# Interface mutations in a minibinder designed against a NIPSNAP protein

The target is a NIPSNAP protein from Micromonosporaceae.

Target sequence: MIAEFRTYRCAAADLDRLAARLHAAAVPVLTDLGAEVLGPWNRIRPEGGELRYVVHWRDAAHQEQGWLEFARDRRWIEARRSPIAITIDRDVWSV

Starting binder, the first reference: SERERELRELLEFAAEVLKAIERSGKNSKLFRFYFKIFSKDFDDFSEDMSEEELKSEKGKKLEFLLKKFKKKLKK

In silico complex, binder last:
Amino acid sequence: MIAEFRTYRCAAADLDRLAARLHAAAVPVLTDLGAEVLGPWNRIRPEGGELRYVVHWRDAAHQEQGWLEFARDRRWIEARRSPIAITIDRDVWSV
Amino acid sequence: SERERELRELLEFAAEVLKAIERSGKNSKLFRFYFKIFSKDFDDFSEDMSEEELKSEKGKKLEFLLKKFKKKLKK
């Protein structure tokens, strides 16, 4: 199993909208692709908004194909039309 | 408030992590993965905790869950 920890950083003013987008679009898409999503949890830091979550994949092939299909999903493409500037950090473990 | 929301979400995450650890059984890598995330989060939040937050029902519950995770890590 692959456990993928993702940290999104954005402007503090964008955090609630980013969290809503994750819940409304990203989590349903990831779930339909067979992933399990844990979280998210979010907070305001001095440097801005922070949103973090975990994705479980069966294996590396599932993870790779899952992100490719996620990027093409209509629901996620539509959500991205209202852009939010983010940076993403990932910590990926084979567990 | 933002602090109250953050504390509530940290408690919800701690509960989910506990359930995931219990379901993992003897998978020490998965347990260590989640403990790394939770302990970092807890340390960051607790640096700014007021005495009122520490004495609150939610603050006390958070400390209890951390102790429970540390106990499981030593096993």

All structures and effects on binding described here are computational predictions, not experimental measurements.

## 1. E9V

In the binder's first helix, E9 hydrogen-bonds to the backbone of target N42. Valine is predicted to impair binding severely. The candidate has no reliable placement on the target, probably because valine's side chain cannot make that bond.

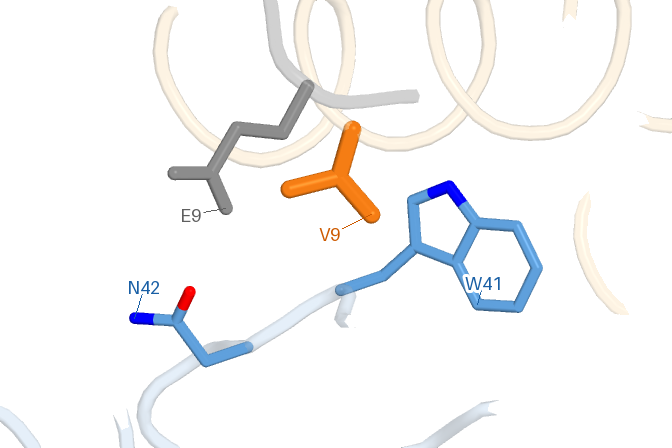
E9V, with the old side chain in gray, the new one in orange, and target W41 and N42 in blue. The close-ups each come from a single predicted structure, whose polar contacts are dashed; the discussion ignores those that don't recur across predictions.

## 2. E6L and E9A

Binder E6, also in helix 1, rests against target R43 and is replaced together with E9, the partner of target N42. The pair is expected to reduce affinity sharply. No dependable complex emerges. Losing the bond at position 9 could suffice, although the two effects are not separated.

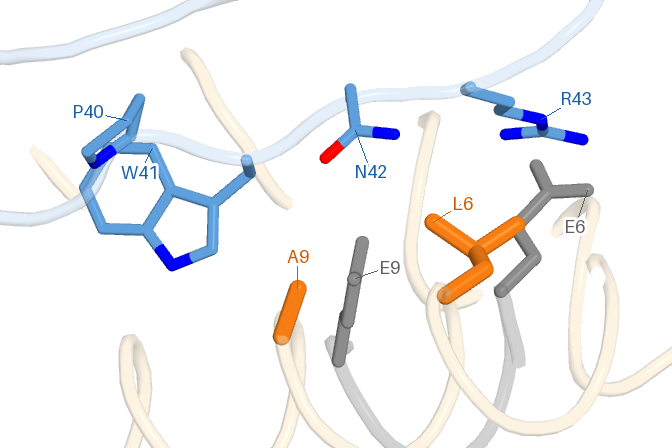
E6L and E9A beside target P40, W41, N42 and R43.

## 3. K29L

K29, in the binder's second helix, lies against target V95. Leucine is predicted to be highly damaging. The binding mode becomes uncertain, and the contacts do not explain why a hydrophobic residue fares so poorly beside valine.

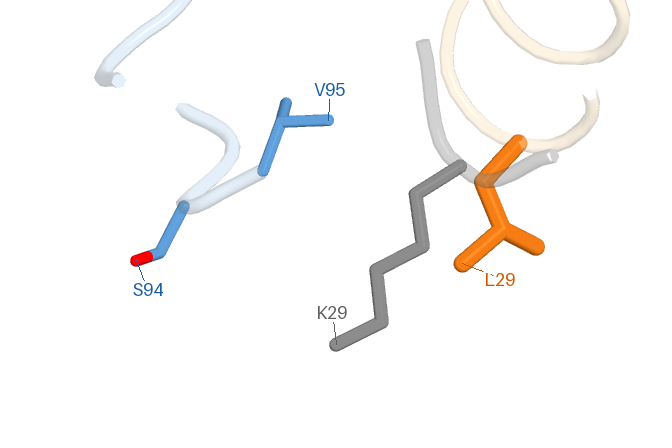
K29L with target S94 and V95.

## 4. E16P

Binder E16, in helix 1, only grazes target L38 and G39. With proline, the modelled interface deteriorates greatly. The binder finds no convincing position, plausibly because proline lacks a backbone NH and distorts the helix.

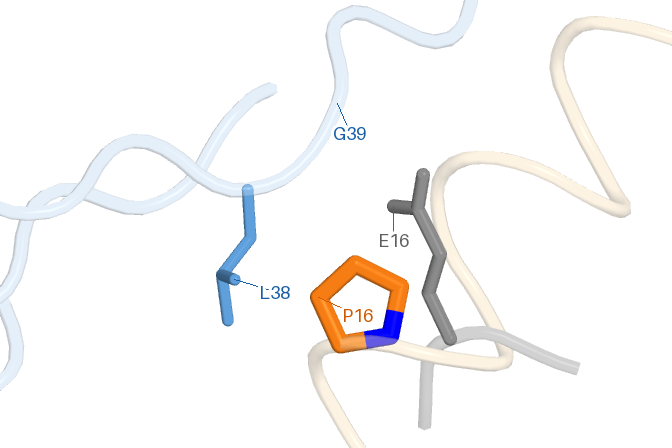
E16P near target L38 and G39.

## 5. E16I

Isoleucine now replaces the same glutamate at the fringe of target L38 and G39. This is predicted to diminish binding. Placement is again unreliable, suggesting that a branched, nonpolar side chain is a poor match for this stretch of the target.

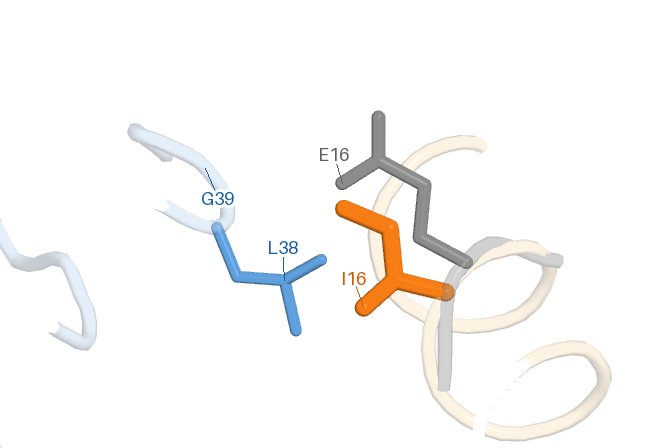
E16I superimposed on the reference pose, with target L38 and G39.

## 6. Y34F

Binder Y34, in helix 2, sits against target L38, V54 and H56 and hydrogen-bonds to the histidine. Phenylalanine is expected to reduce affinity substantially. No well-defined complex remains. Since only the hydroxyl is removed, its bond to H56 appears important.

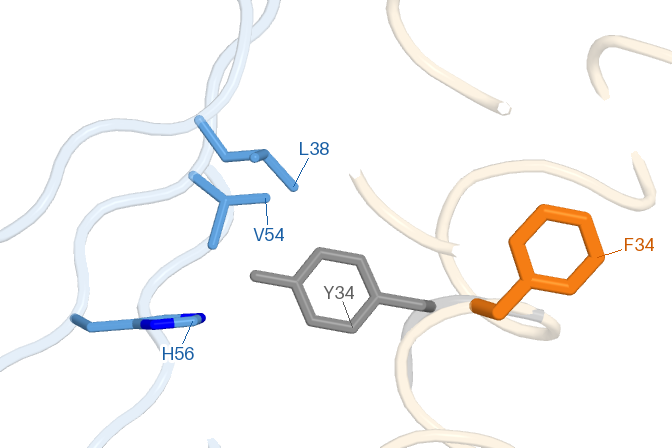
Y34F superimposed on the reference pose, with target L38, V54 and H56.

## 7. E16Q

Binder E16, in marginal contact with target L38 and G39, becomes its neutral amide counterpart. The mutation is predicted to boost binding strongly, and this candidate becomes the reference.

Q16 settles against L38 and hydrogen-bonds to the G39 backbone. Unlike glutamate, isoleucine or proline, its side chain can donate a hydrogen bond, which likely explains the gain. Binder R5 also bonds to target N42, and binder L10 and F13 reach target W41 and L38, respectively. Binder D44 loses its salt bridge to target R43.

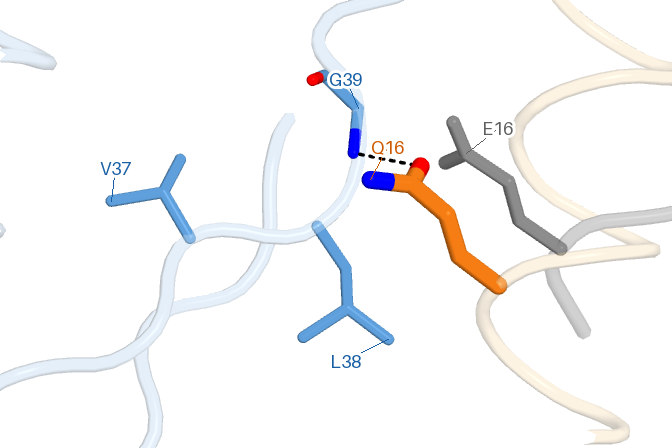
E16Q alongside target V37, L38 and G39.

## 8. Y34H

Histidine replaces binder Y34, which touches target L38 and V54 and bonds to target H56. The change is predicted to be tolerated, with no clear gain, so the reference stands. H34 keeps the contact and hydrogen bond with H56 but leaves L38 and V54. Taken with Y34F, this suggests that the polar bond matters more than the larger ring.

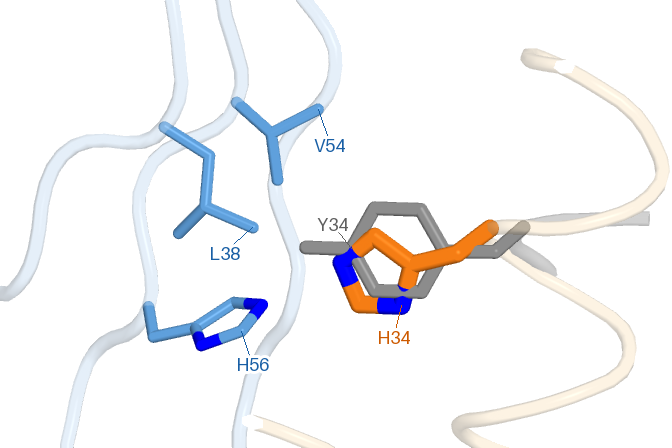
Y34H with target L38, V54 and H56.

## 9. L30F and D41E

In helix 2, binder L30 contacts target M1 and V95, while binder D41 hydrogen-bonds to target W41 and forms a salt bridge with target R52. Enlarging both is predicted to impair binding markedly.

F30 additionally reaches target H56, and E41 keeps both polar links but lies near the like-charged target E50. Binder L10, R32 and F33 lose contact with target W41, W93 and V54, respectively. Extra bulk may unsettle the packing, although neither mutation can be blamed individually.

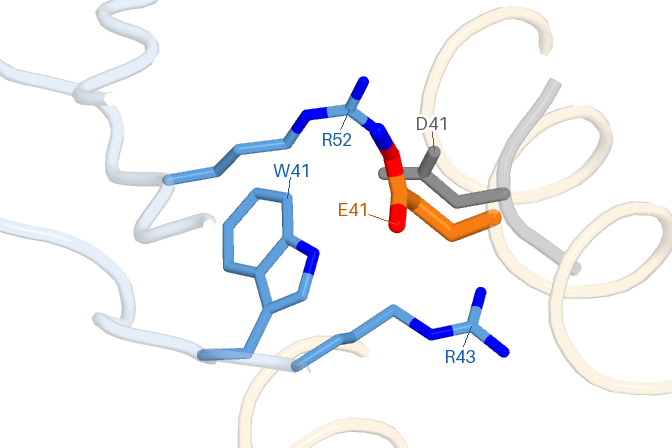
D41E with target W41, R43 and R52.

## 10. M49F

M49 lies in a binder loop and has no persistent contact with the target. Phenylalanine leaves predicted binding essentially unchanged and is not retained. F49 does not engage the target either, which probably accounts for the neutral result.

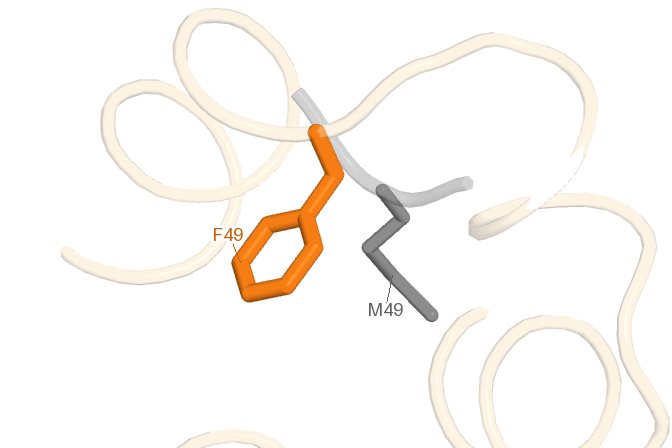
M49F, with the reference binder overlaid on the new pose and no target residue near enough to draw.

## 11. E6I

In the reference, binder E6 only brushes target N42, R43 and I44. Isoleucine is expected to enhance affinity and is carried forward. I6 rests on R43, and binder D41 gains a salt bridge to target R45. The nonpolar side chain may suit the aliphatic stem of R43. The result also hints that E9A drove the loss in candidate 2, though leucine need not behave like isoleucine.

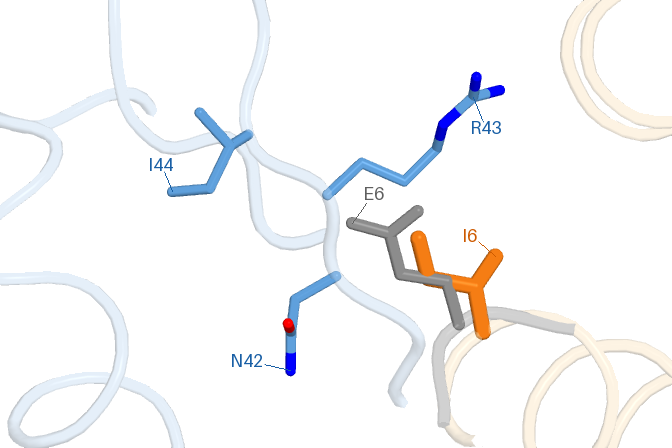
E6I beside target N42, R43 and I44.

## 12. R23D and F33I

Binder R23, in helix 1, forms a salt bridge with target E36, and binder F33, in helix 2, covers target A3, F5, V54 and W93. With both mutated, the modelled interface deteriorates drastically. The binder can no longer be placed with confidence. Aspartate could repel E36, isoleucine could underfill the hydrophobic patch, or both could contribute.

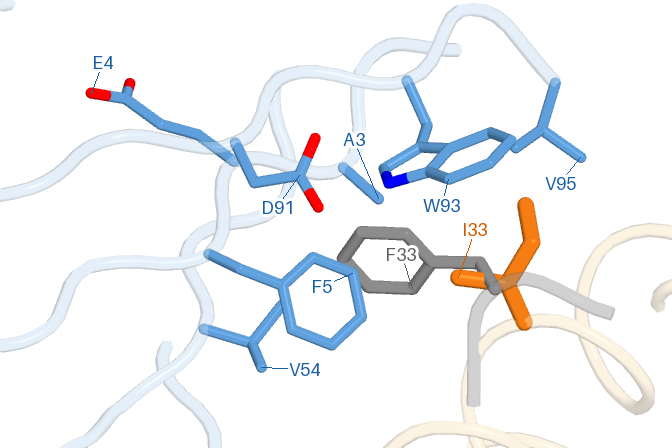
F33I among target residues including A3, F5, V54 and W93.

## 13. V17I and K29V

Binder V17, in helix 1, lightly contacts target L38, while binder K29 lies on target V95. Together these mutations are predicted to be very damaging.

I17 remains peripheral, and V29 touches target W93 as well as V95. However, binder L10 and D41 lose their packing against target W41 and R52, respectively. The echo of K29L suggests a preference for lysine at position 29, but V17I may share responsibility.

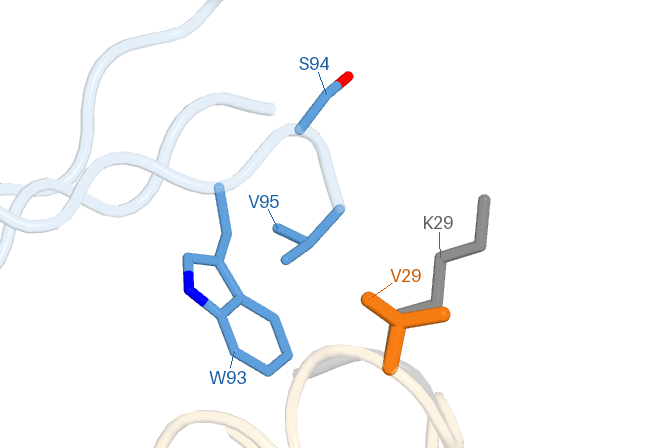
K29V with target W93, S94 and V95.

## 14. Q16L

Binder Q16 contacts target L38 and bonds to the backbone of target G39. Leucine is predicted to diminish binding greatly. No trustworthy arrangement is found. Leucine is similar in size but has no amide, supporting the inference that this position rewards hydrogen bonding.

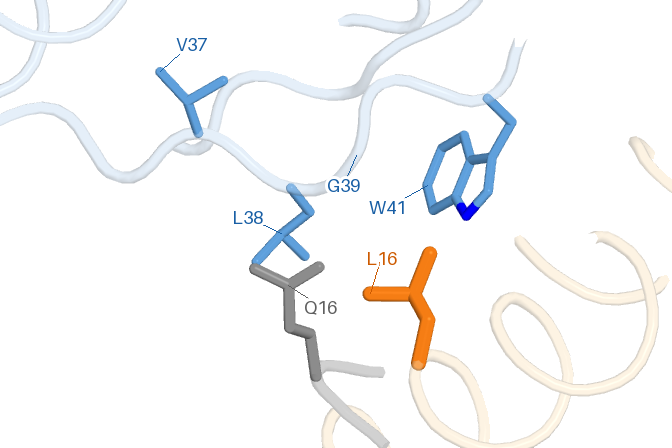
Q16L with target V37, L38, G39 and W41.

## 15. E9Q and F31I

Binder E9 lies against target W41 and bonds to the backbone of target N42, whereas binder F31, in helix 2, has no lasting target contact. The combination is predicted to be advantageous and becomes the reference.

Q9 preserves both interactions and adds a hydrogen bond to the N42 side chain, while I31 stays out of the interface. The amide, which can both donate and accept hydrogen bonds, offers a plausible explanation, but neither mutation is examined alone.

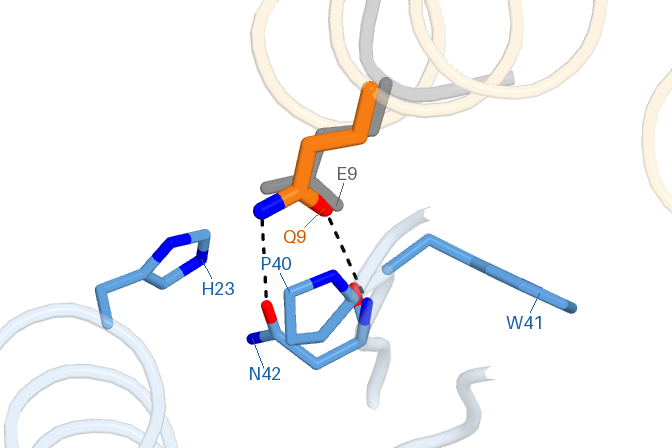
E9Q with target H23, P40, W41 and N42.

## 16. D41T

Binder D41 now forms salt bridges with target R45 and R52, a hydrogen bond with target W41 and a backbone-mediated bond with target R43. Threonine is expected to reduce affinity. T41 retains only packing against W41, and binder Q9 loses its bond to the side chain of target N42. A negative charge probably suits these arginines, despite the nearby target E50.

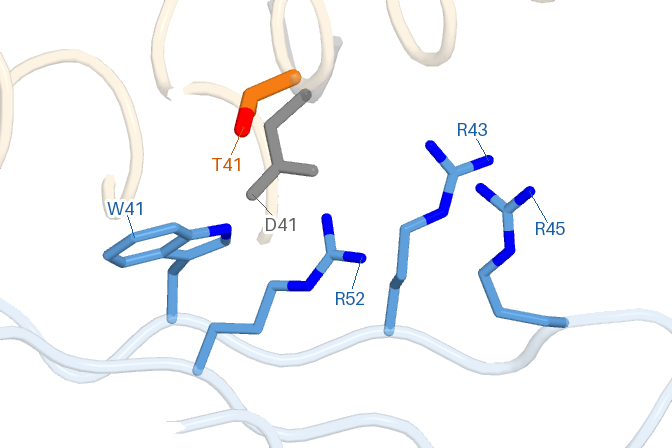
D41T with target W41, R43, R45 and R52.

## 17. E2R

Near the start of helix 1, binder E2 makes only glancing contact with target R43 and I44. Reversing its charge is predicted to impair binding. R2 merely skims target L15, binder R5 loses its hydrogen bonds to target N42, and binder I6 shifts from R43 to I44. Repulsion from R43 may displace this end of the helix.

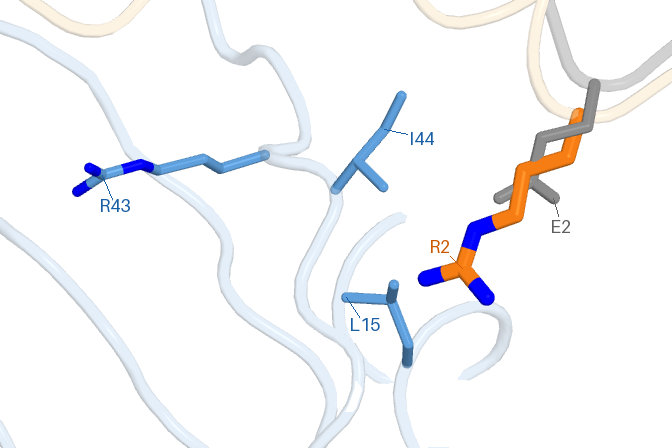
E2R with target L15, R43 and I44.

## Final design and target preferences

Candidate 15, carrying E6I, E9Q, E16Q and F31I, is the best design overall. Its interface is modelled with confidence, and together its mutations are predicted to improve binding greatly over the start.

Final sequence: SERERILRQLLEFAAQVLKAIERSGKNSKLIRFYFKIFSKDFDDFSEDMSEEELKSEKGKKLEFLLKKFKKKLKK

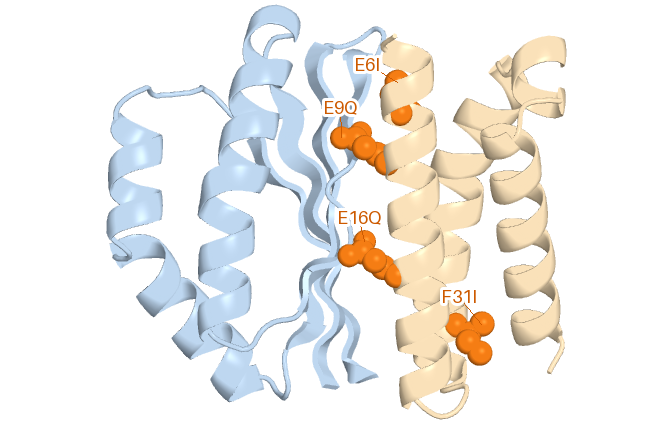
The final complex, with the target in pale blue, the binder in pale orange and the mutated side chains as orange spheres.

Along binder helix 1, the predictions favor side chains that hydrogen-bond to the target's backbone. The clearest case is glutamine at position 16, which bonds to target V37 and G39 in the final complex. Binder Q9 and R5 similarly engage target N42. Nonpolar residues complement them, with binder I6 on target R43 and binder L10 and F13 on target W41.

In helix 2, they favor tyrosine or histidine at position 34 to bond with target H56, and aspartate at 41 to pair with target R45 and R52. Lysine is preferred at 29, for unclear reasons. Binder F33 and L30 on the hydrophobic strands, and helix 1 residue R23 opposite target E36, appear worth keeping, though that evidence comes from paired mutations.

The predictions disfavor nonpolar replacements at binder positions 9, 16, 29 and 34, even beside hydrophobic target residues. They also argue against proline within helix 1, arginine at position 2, removing the charge at 41, and enlarging 30 and 41 together.